# Design review: a minibinder against HupD

The starting design is an 82-residue minibinder with two helices, and the model finds no settled way for it to sit on its target, the hydrogenase expression/formation protein HupD from Pseudomonadota. All structures and outcomes here are computed predictions, plausible but untested by experiment.

Target sequence: MAGLVPAIHAVPPRKAPDLWHGMDARIKSGHDGIRRPFILMDSQAMRIVVLGVGNILLSDEGIGVHAVNRLVELYDLPEEVEVIDGGTSGMDCLDQVSEADYLIIADCMRSKKEPGTITRLTDDQIPAFFKTRISPHQVGLSDMLGALNFHDMMPKNIVLYGVEPLSFDLSMEPTPIVGARLPELVELLAGELAEIGIAVAKKAA

Starting design: SDLEEEIRRTKRIIKMLKKQLKSNIRLIKRNLKLLKSKGQTEEEKERYGENIEFDLELIKIILELIKEYEEELAELEEELRQ

Modelled complex:
Amino acid sequence: MAGLVPAIHAVPPRKAPDLWHGMDARIKSGHDGIRRPFILMDSQAMRIVVLGVGNILLSDEGIGVHAVNRLVELYDLPEEVEVIDGGTSGMDCLDQVSEADYLIIADCMRSKKEPGTITRLTDDQIPAFFKTRISPHQVGLSDMLGALNFHDMMPKNIVLYGVEPLSFDLSMEPTPIVGARLPELVELLAGELAEIGIAVAKKAA
Amino acid sequence: SDLEEEIRRTKRIIKMLKKQLKSNIRLIKRNLKLLKSKGQTEEEKERYGENIEFDLELIKIILELIKEYEEELAELEEELRQ
């Protein structure tokens, strides 16, 4: 392990795909102002996706995956909520994320803040963030969102919870500082579901 | 019981490792595609190659970890039957 090339933490290619072009206008345009009969508005089930991304072998880089796995352990979630361990391959989640009403993402995020800091990004803030800070798995996430945008399949609402990492050393455990934020991150994910109107109940002990 | 809880934990870890394995394989495929694309600088090509080498090392570790946890699971399940 000690001989592994540090570049695996590597920034994506300098010529990263221009997948964000035109994305902002489409993300915000979900309302046409037309009132619809109540019956018609009740004909479709709401789809919510909670996606955790990261590499669980690289300590804090796996925090998003740990968060969504912990969410499923602690809460009974209704059928309209799909929780996905996306690992480091966002493109594999295309079908599950496509045209979702809500996409809630948990990930690690370097934003020059104190380790363990949790930052919430929505809609247009997410593409702007990826322009300057892309890890290998975030290139896949960026590609997924770009592909969805190109095909008119973007989720209606996107939220990203990013946790500032301390270390990407080889370990299946987050650092103590970042790991201590895991319960709060899980509660924030559950809180997003509650804000949408989803009944989130903790499992019986 | 503590034993039943440890079995559940071990199964969860194996499941997470298998998902990570699939993710790393796909990341290698992506870096290979980028390595073959036109317009890349020599520095970019070197970086893609380094990413592939690192992911191959991680895959070896993941496979070893899966084997170790599957053996541990078998031991735990045998202990439960006693």
């Amino acid at each position: 392990m000690a001989g592994l090339v540090p570049a695996i933490h590597a920034v994506p290619p300098r010529k990263a795909p221009d997948l964000w072009h035109g994305m902002d206008a489409r993300i915000k345009s979900g309302h046409d102002g037309i009132r619809r009969p109540f019956i018609l508005m009740d004909s479709q089930a709401m789809r919510i996706v909670v996606l955790g991304v990261g590499n669980i072998l690289l300590s804090d880089e796996g925090i998003g995956v740990h968060a969504v796995n912990r969410l499923v352990e602690l809460y009974d979630l209704p059928e309209e909520v799909e929780v996905i361990d996306g690992g480091t391959s966002g493109m594999d989640c295309l079908d599950q994320v496509s045209e979702a009403d809500y996409l809630i993402i948990a990930d690690c995020m370097r934003s020059k803040k104190e380790p363990g800091t949790i930052t919430r990004l929505t809609d247009d803030q997410i593409p702007a963030f990826f322009k300057t800070r892309i890890s290998p798995h975030q290139v896949g996430l960026s590609d997924m969102l770009g592909a969805l945008n190109f095909h008119d399949m973007m989720p209606k609402n996107i939220v990203l919870y990013g946790v500032e990492p301390l270390s990407f050393d080889l370990s299946m455990e987050p650092t103590p500082i970042v790991g201590a934020r895991l319960p709060e991150l899980v509660e924030l994910l559950a809180g997003e579901l509650a804000e949408i109107g989803i009944a989130v109940a903790k499992k019986a002990a | 019981s503590d034993l039943e809880e440890e079995i559940r934990r071990t199964k969860r870890i194996i499941k997470m490792l298998k998902k990570q394995l699939k993710s790393n394989i796909r990341l290698i495929k992506r870096n290979l595609k980028l390595l073959k694309s036109k317009g890349q600088t020599e520095e970019e090509k070197e970086r893609y190659g380094e990413n592939i080498e690192f992911d191959l090392e991680l895959i070896k570790i993941i496979l070893e970890l899966i084997k170790e946890y599957e053996e541990e699971l078998a031991e735990l399940e045998e202990e439960l039957r006693q």

Each candidate makes one replacement in the reference, the best design so far, and is compared with it.

## 1. N24→L

With N24→L in helix 1, the candidate scores above the starting design. The binder now has a defined placement, in which L24 grazes target N55 and T88. Leucine may suit this edge of the interface better than a polar amide, though such light contact hardly explains the whole effect. This candidate becomes the reference.

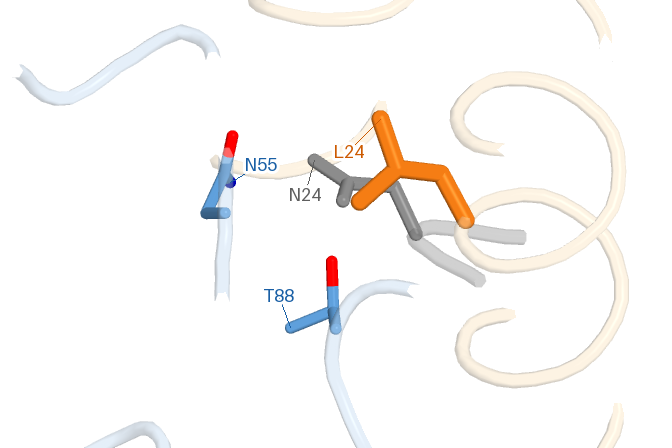
Binder N24→L beside target N55 and T88, with the old side chain gray, the new one orange and target residues blue. Each close-up shows one of several predicted models, with close polar atoms joined by dashes; the text counts only contacts that most of the models share.

## 2. R47→M

R47→M, in helix 2, is inferior by the score. Binder R47 has no lasting contact with the target, whereas methionine rests against target K15. Hydrogen bonds are lost elsewhere, from binder K19 to the backbone of target D85 and from binder Q20 to target T88. These losses probably outweigh the new contact, and R47 stays.

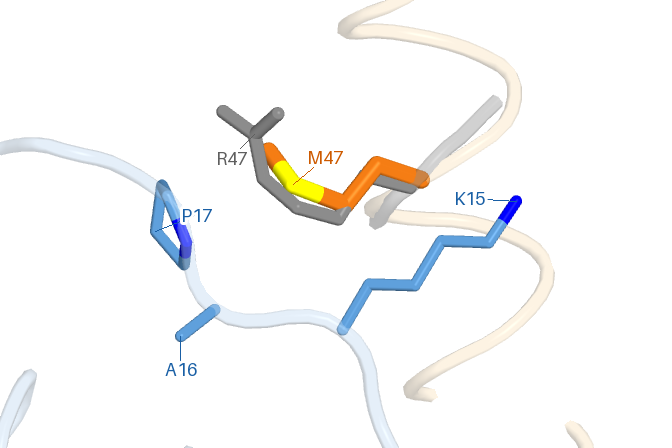
Binder R47→M near target K15, A16 and P17, with the old binder superposed on the new pose.

## 3. L58→Y

The helix 2 replacement L58→Y scores far below the reference. Binder L58 makes a hydrophobic contact with target L57; with tyrosine, the binder can no longer be placed reliably. A large, rigid ring may not fit the space that leucine occupies.

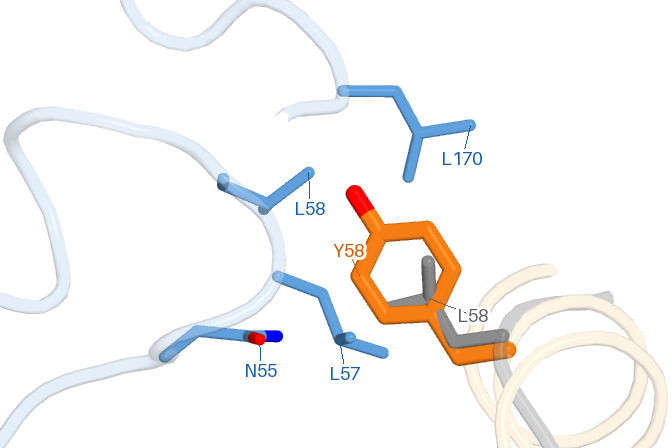
Binder L58→Y, superposed on the earlier design's pose, with target N55, L57, L58 and L170.

## 4. L17→Y

L17→Y, in helix 1, is far inferior by the score. In the reference, binder L17 lies against the nonpolar side chain of target M172. The candidate has no dependable placement, which suggests that this patch needs something close to leucine in size and shape.

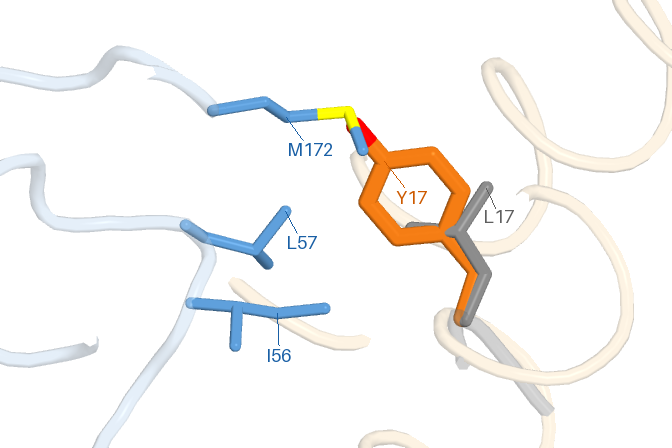
Binder L17→Y, overlaid on the earlier design's pose, with target I56, L57 and M172.

## 5. S23→T

The candidate carrying S23→T in helix 1 scores far below the reference. Binder S23 sits against target G87 and hydrogen-bonds to the backbone of target T88. Threonine keeps the hydroxyl, yet the arrangement of the complex becomes uncertain. So close to the target's main chain, there is probably no room for an extra methyl group.

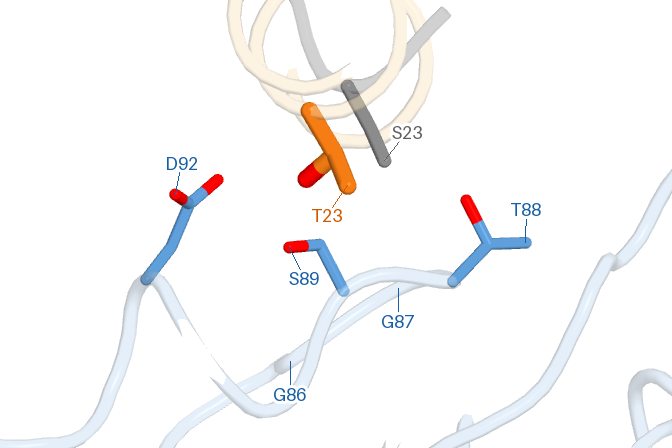
Binder S23→T with target G86, G87, T88, S89 and D92.

## 6. Q20→L

By the score, Q20→L in helix 1 is inferior to the reference. Binder Q20 lies against target N55 and I56 and hydrogen-bonds to target T88. Leucine contacts target N55 and L57 in a shifted pose, but its side chain cannot form hydrogen bonds. Packing alone appears to be an incomplete substitute for the amide.

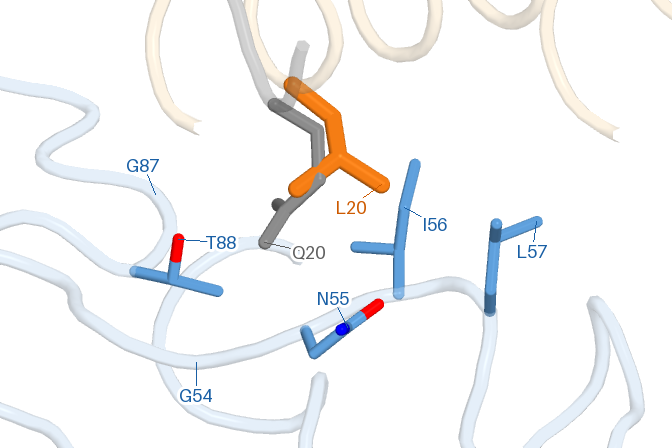
Binder Q20→L among target G54, N55, I56, L57, G87 and T88.

## 7. R47→Y

R47→Y scores below the reference. Where arginine has no consistent partner, tyrosine brushes target P13 and P136, and the binder moves. Binder Q20 trades its hydrogen bond to target T88 for one to the backbone of target G54. Methionine at position 47 also costs the T88 bond, so that loss is a plausible common cause.

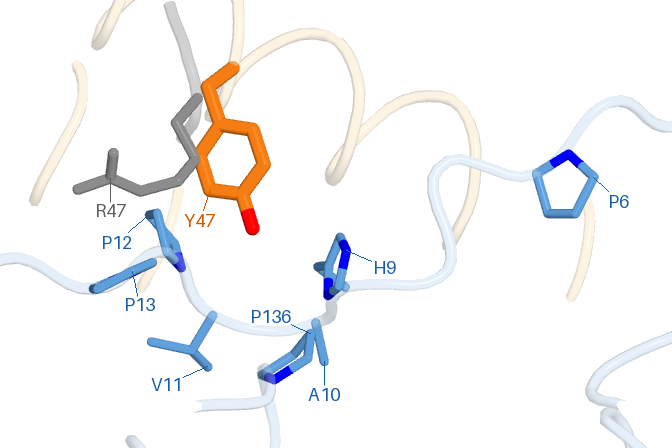
Binder R47→Y with target P6, H9, A10, V11, P12, P13 and P136.

## 8. L17→A

With L17→A, the design is far inferior by the score. The model no longer settles on a placement, and alanine is probably too short to reach target M172 as leucine does. Taken with the tyrosine result, this points to a need for a medium-sized hydrophobic side chain.

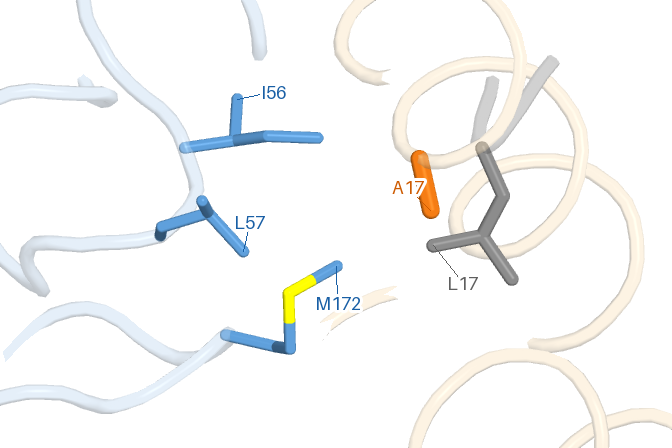
Binder L17→A beside target I56, L57 and M172.

## 9. L58→F

The L58→F candidate scores far below the reference. Leucine's contact with target L57 gives way to an unresolved complex, as it does with tyrosine. Phenylalanine has no hydroxyl, so the bulk or flat shape of the ring is a likelier problem than polarity.

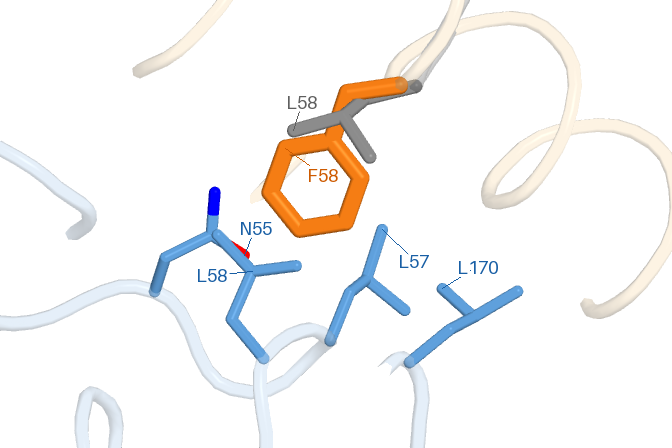
Binder L58→F, superposed on the earlier design's pose, with target N55, L57, L58 and L170.

## 10. L24→V

L24→V is far inferior to the reference by the score. Binder L24 only skims target N55 and T88, yet with valine the placement is as uncertain as with the original asparagine. Being nonpolar is evidently not enough. Leucine's longer reach or stronger preference for helices may matter, but the contacts do not settle this.

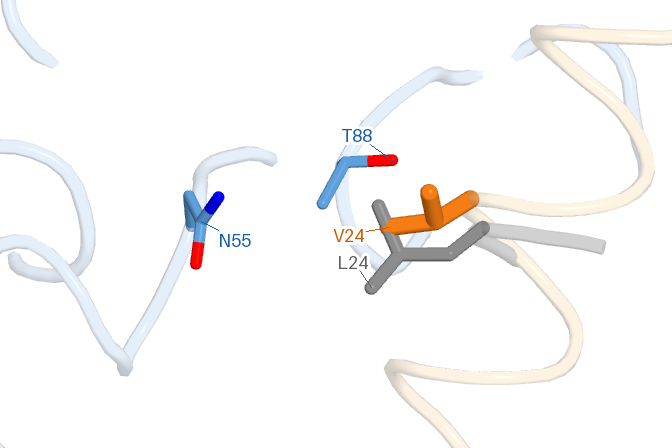
Binder L24→V next to target N55 and T88.

## 11. Q20→T

With Q20→T, the candidate scores far below the reference. No reliable pose remains. Threonine can form hydrogen bonds, but it is short and branched near the backbone, and probably cannot span the gap to target N55, I56 and T88 as glutamine does.

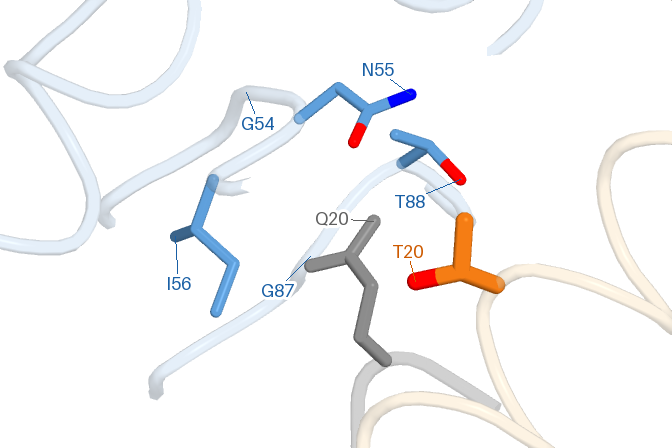
Binder Q20→T with target G54, N55, I56, G87 and T88.

## 12. Q20→A

Q20→A is far inferior by the score. Alanine removes both the amide that bonds to target T88 and most of the chain that meets target N55 and I56, and the binder loses its defined position. Since leucine costs less than either short residue, the site seems to need length first and a polar tip as well.

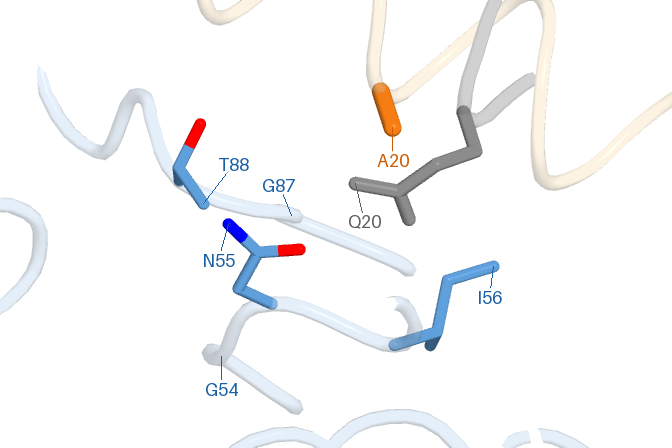
Binder Q20→A with target G54, N55, I56, G87 and T88.

## 13. R26→N

The helix 1 replacement R26→N scores far above the reference. Binder R26 forms a salt bridge with target D92; asparagine stays against that residue and hydrogen-bonds to it instead. The pose shifts, and binder R30 gives up a salt bridge with target D143 for one with D92, adding a hydrogen bond to target S89. The shorter side chain plausibly lets R30 reach this loop, so that D92 keeps a charged partner and gains a neutral one. This candidate, carrying L24 and N26, becomes the reference.

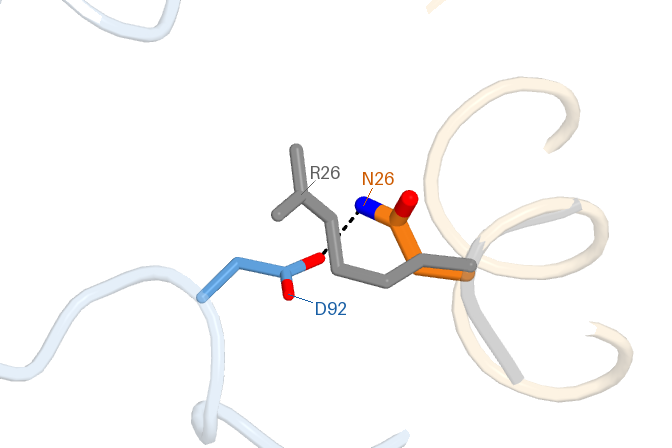
Binder R26→N and target D92, with the old binder superposed on the new pose.

## 14. K67→M

K67→M, in helix 2, scores below the reference. Neither lysine nor methionine keeps up any contact with the target. The binder shifts and its K19 comes against target G86, but the contacts do not explain the decline.

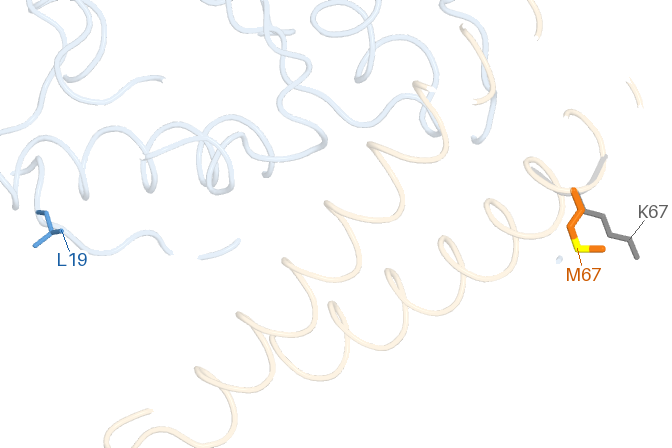
Binder K67→M with target L19.

## 15. K67→P

The K67→P candidate is superior by the score and becomes the reference. Proline, like lysine, has no regular partner on the target. The pose changes, bringing binder R12 against target N69 and R70, despite the positive charge on both arginines. Proline tends to bend or break helices, so it may act indirectly by reshaping helix 2, with the added packing outweighing the repulsion.

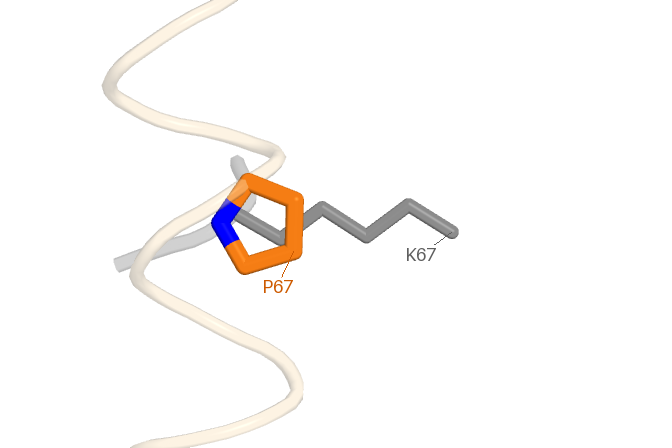
Binder K67→P, with the old binder superposed on the new pose and no target residue near enough to draw.

## The resulting design

The best design overall combines N24→L, R26→N and K67→P. It scores far above the starting design, and its interface is predicted with confidence.

Final design: SDLEEEIRRTKRIIKMLKKQLKSLINLIKRNLKLLKSKGQTEEEKERYGENIEFDLELIKIILELIPEYEEELAELEEELRQ

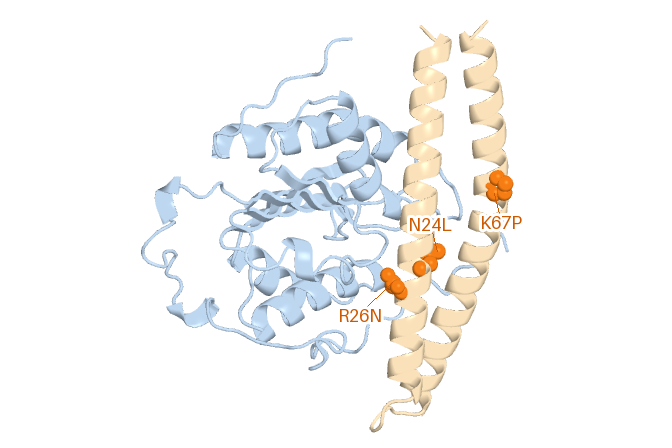
The whole final complex, with the target pale blue, the binder pale orange and the side chains that differ from the start as orange spheres.

## What HupD wants from a binder

The predictions favor closely fitted polar side chains along the middle of helix 1. Binder Q20 reaches between two target loops, hydrogen-bonding to T88 and the backbone of I56, while the small binder S23 bonds to the backbone of T88. Binder N26 and R30 share target D92, a short amide paired with a long positive residue. Leucine is the preferred residue of those tried at binder position 24.

Beside this polar center, the predictions favor medium-sized aliphatic residues: binder L17 against target I56 and M172, and binder L58 against target L57.

Other modelled contacts come from positions that no candidate varies. Binder R9 and R12 form salt bridges with target E173 and E73, respectively, and binder M16 rests on target V65, H66 and N69. On helix 2, N51 bonds to the backbone of target I8 and H9, while binder F54, I61, I62 and L65 extend the hydrophobic face.

On the binder, the predictions argue against aromatic rings at 58, tyrosine or alanine at 17, short or nonpolar residues at 20, and β-branched ones at 23 and 24. They also disfavor methionine or tyrosine at 47, where new peripheral contacts come with the loss of a central hydrogen bond. At 67 they favor proline and disfavor methionine, an apparently indirect effect that may not transfer to another scaffold.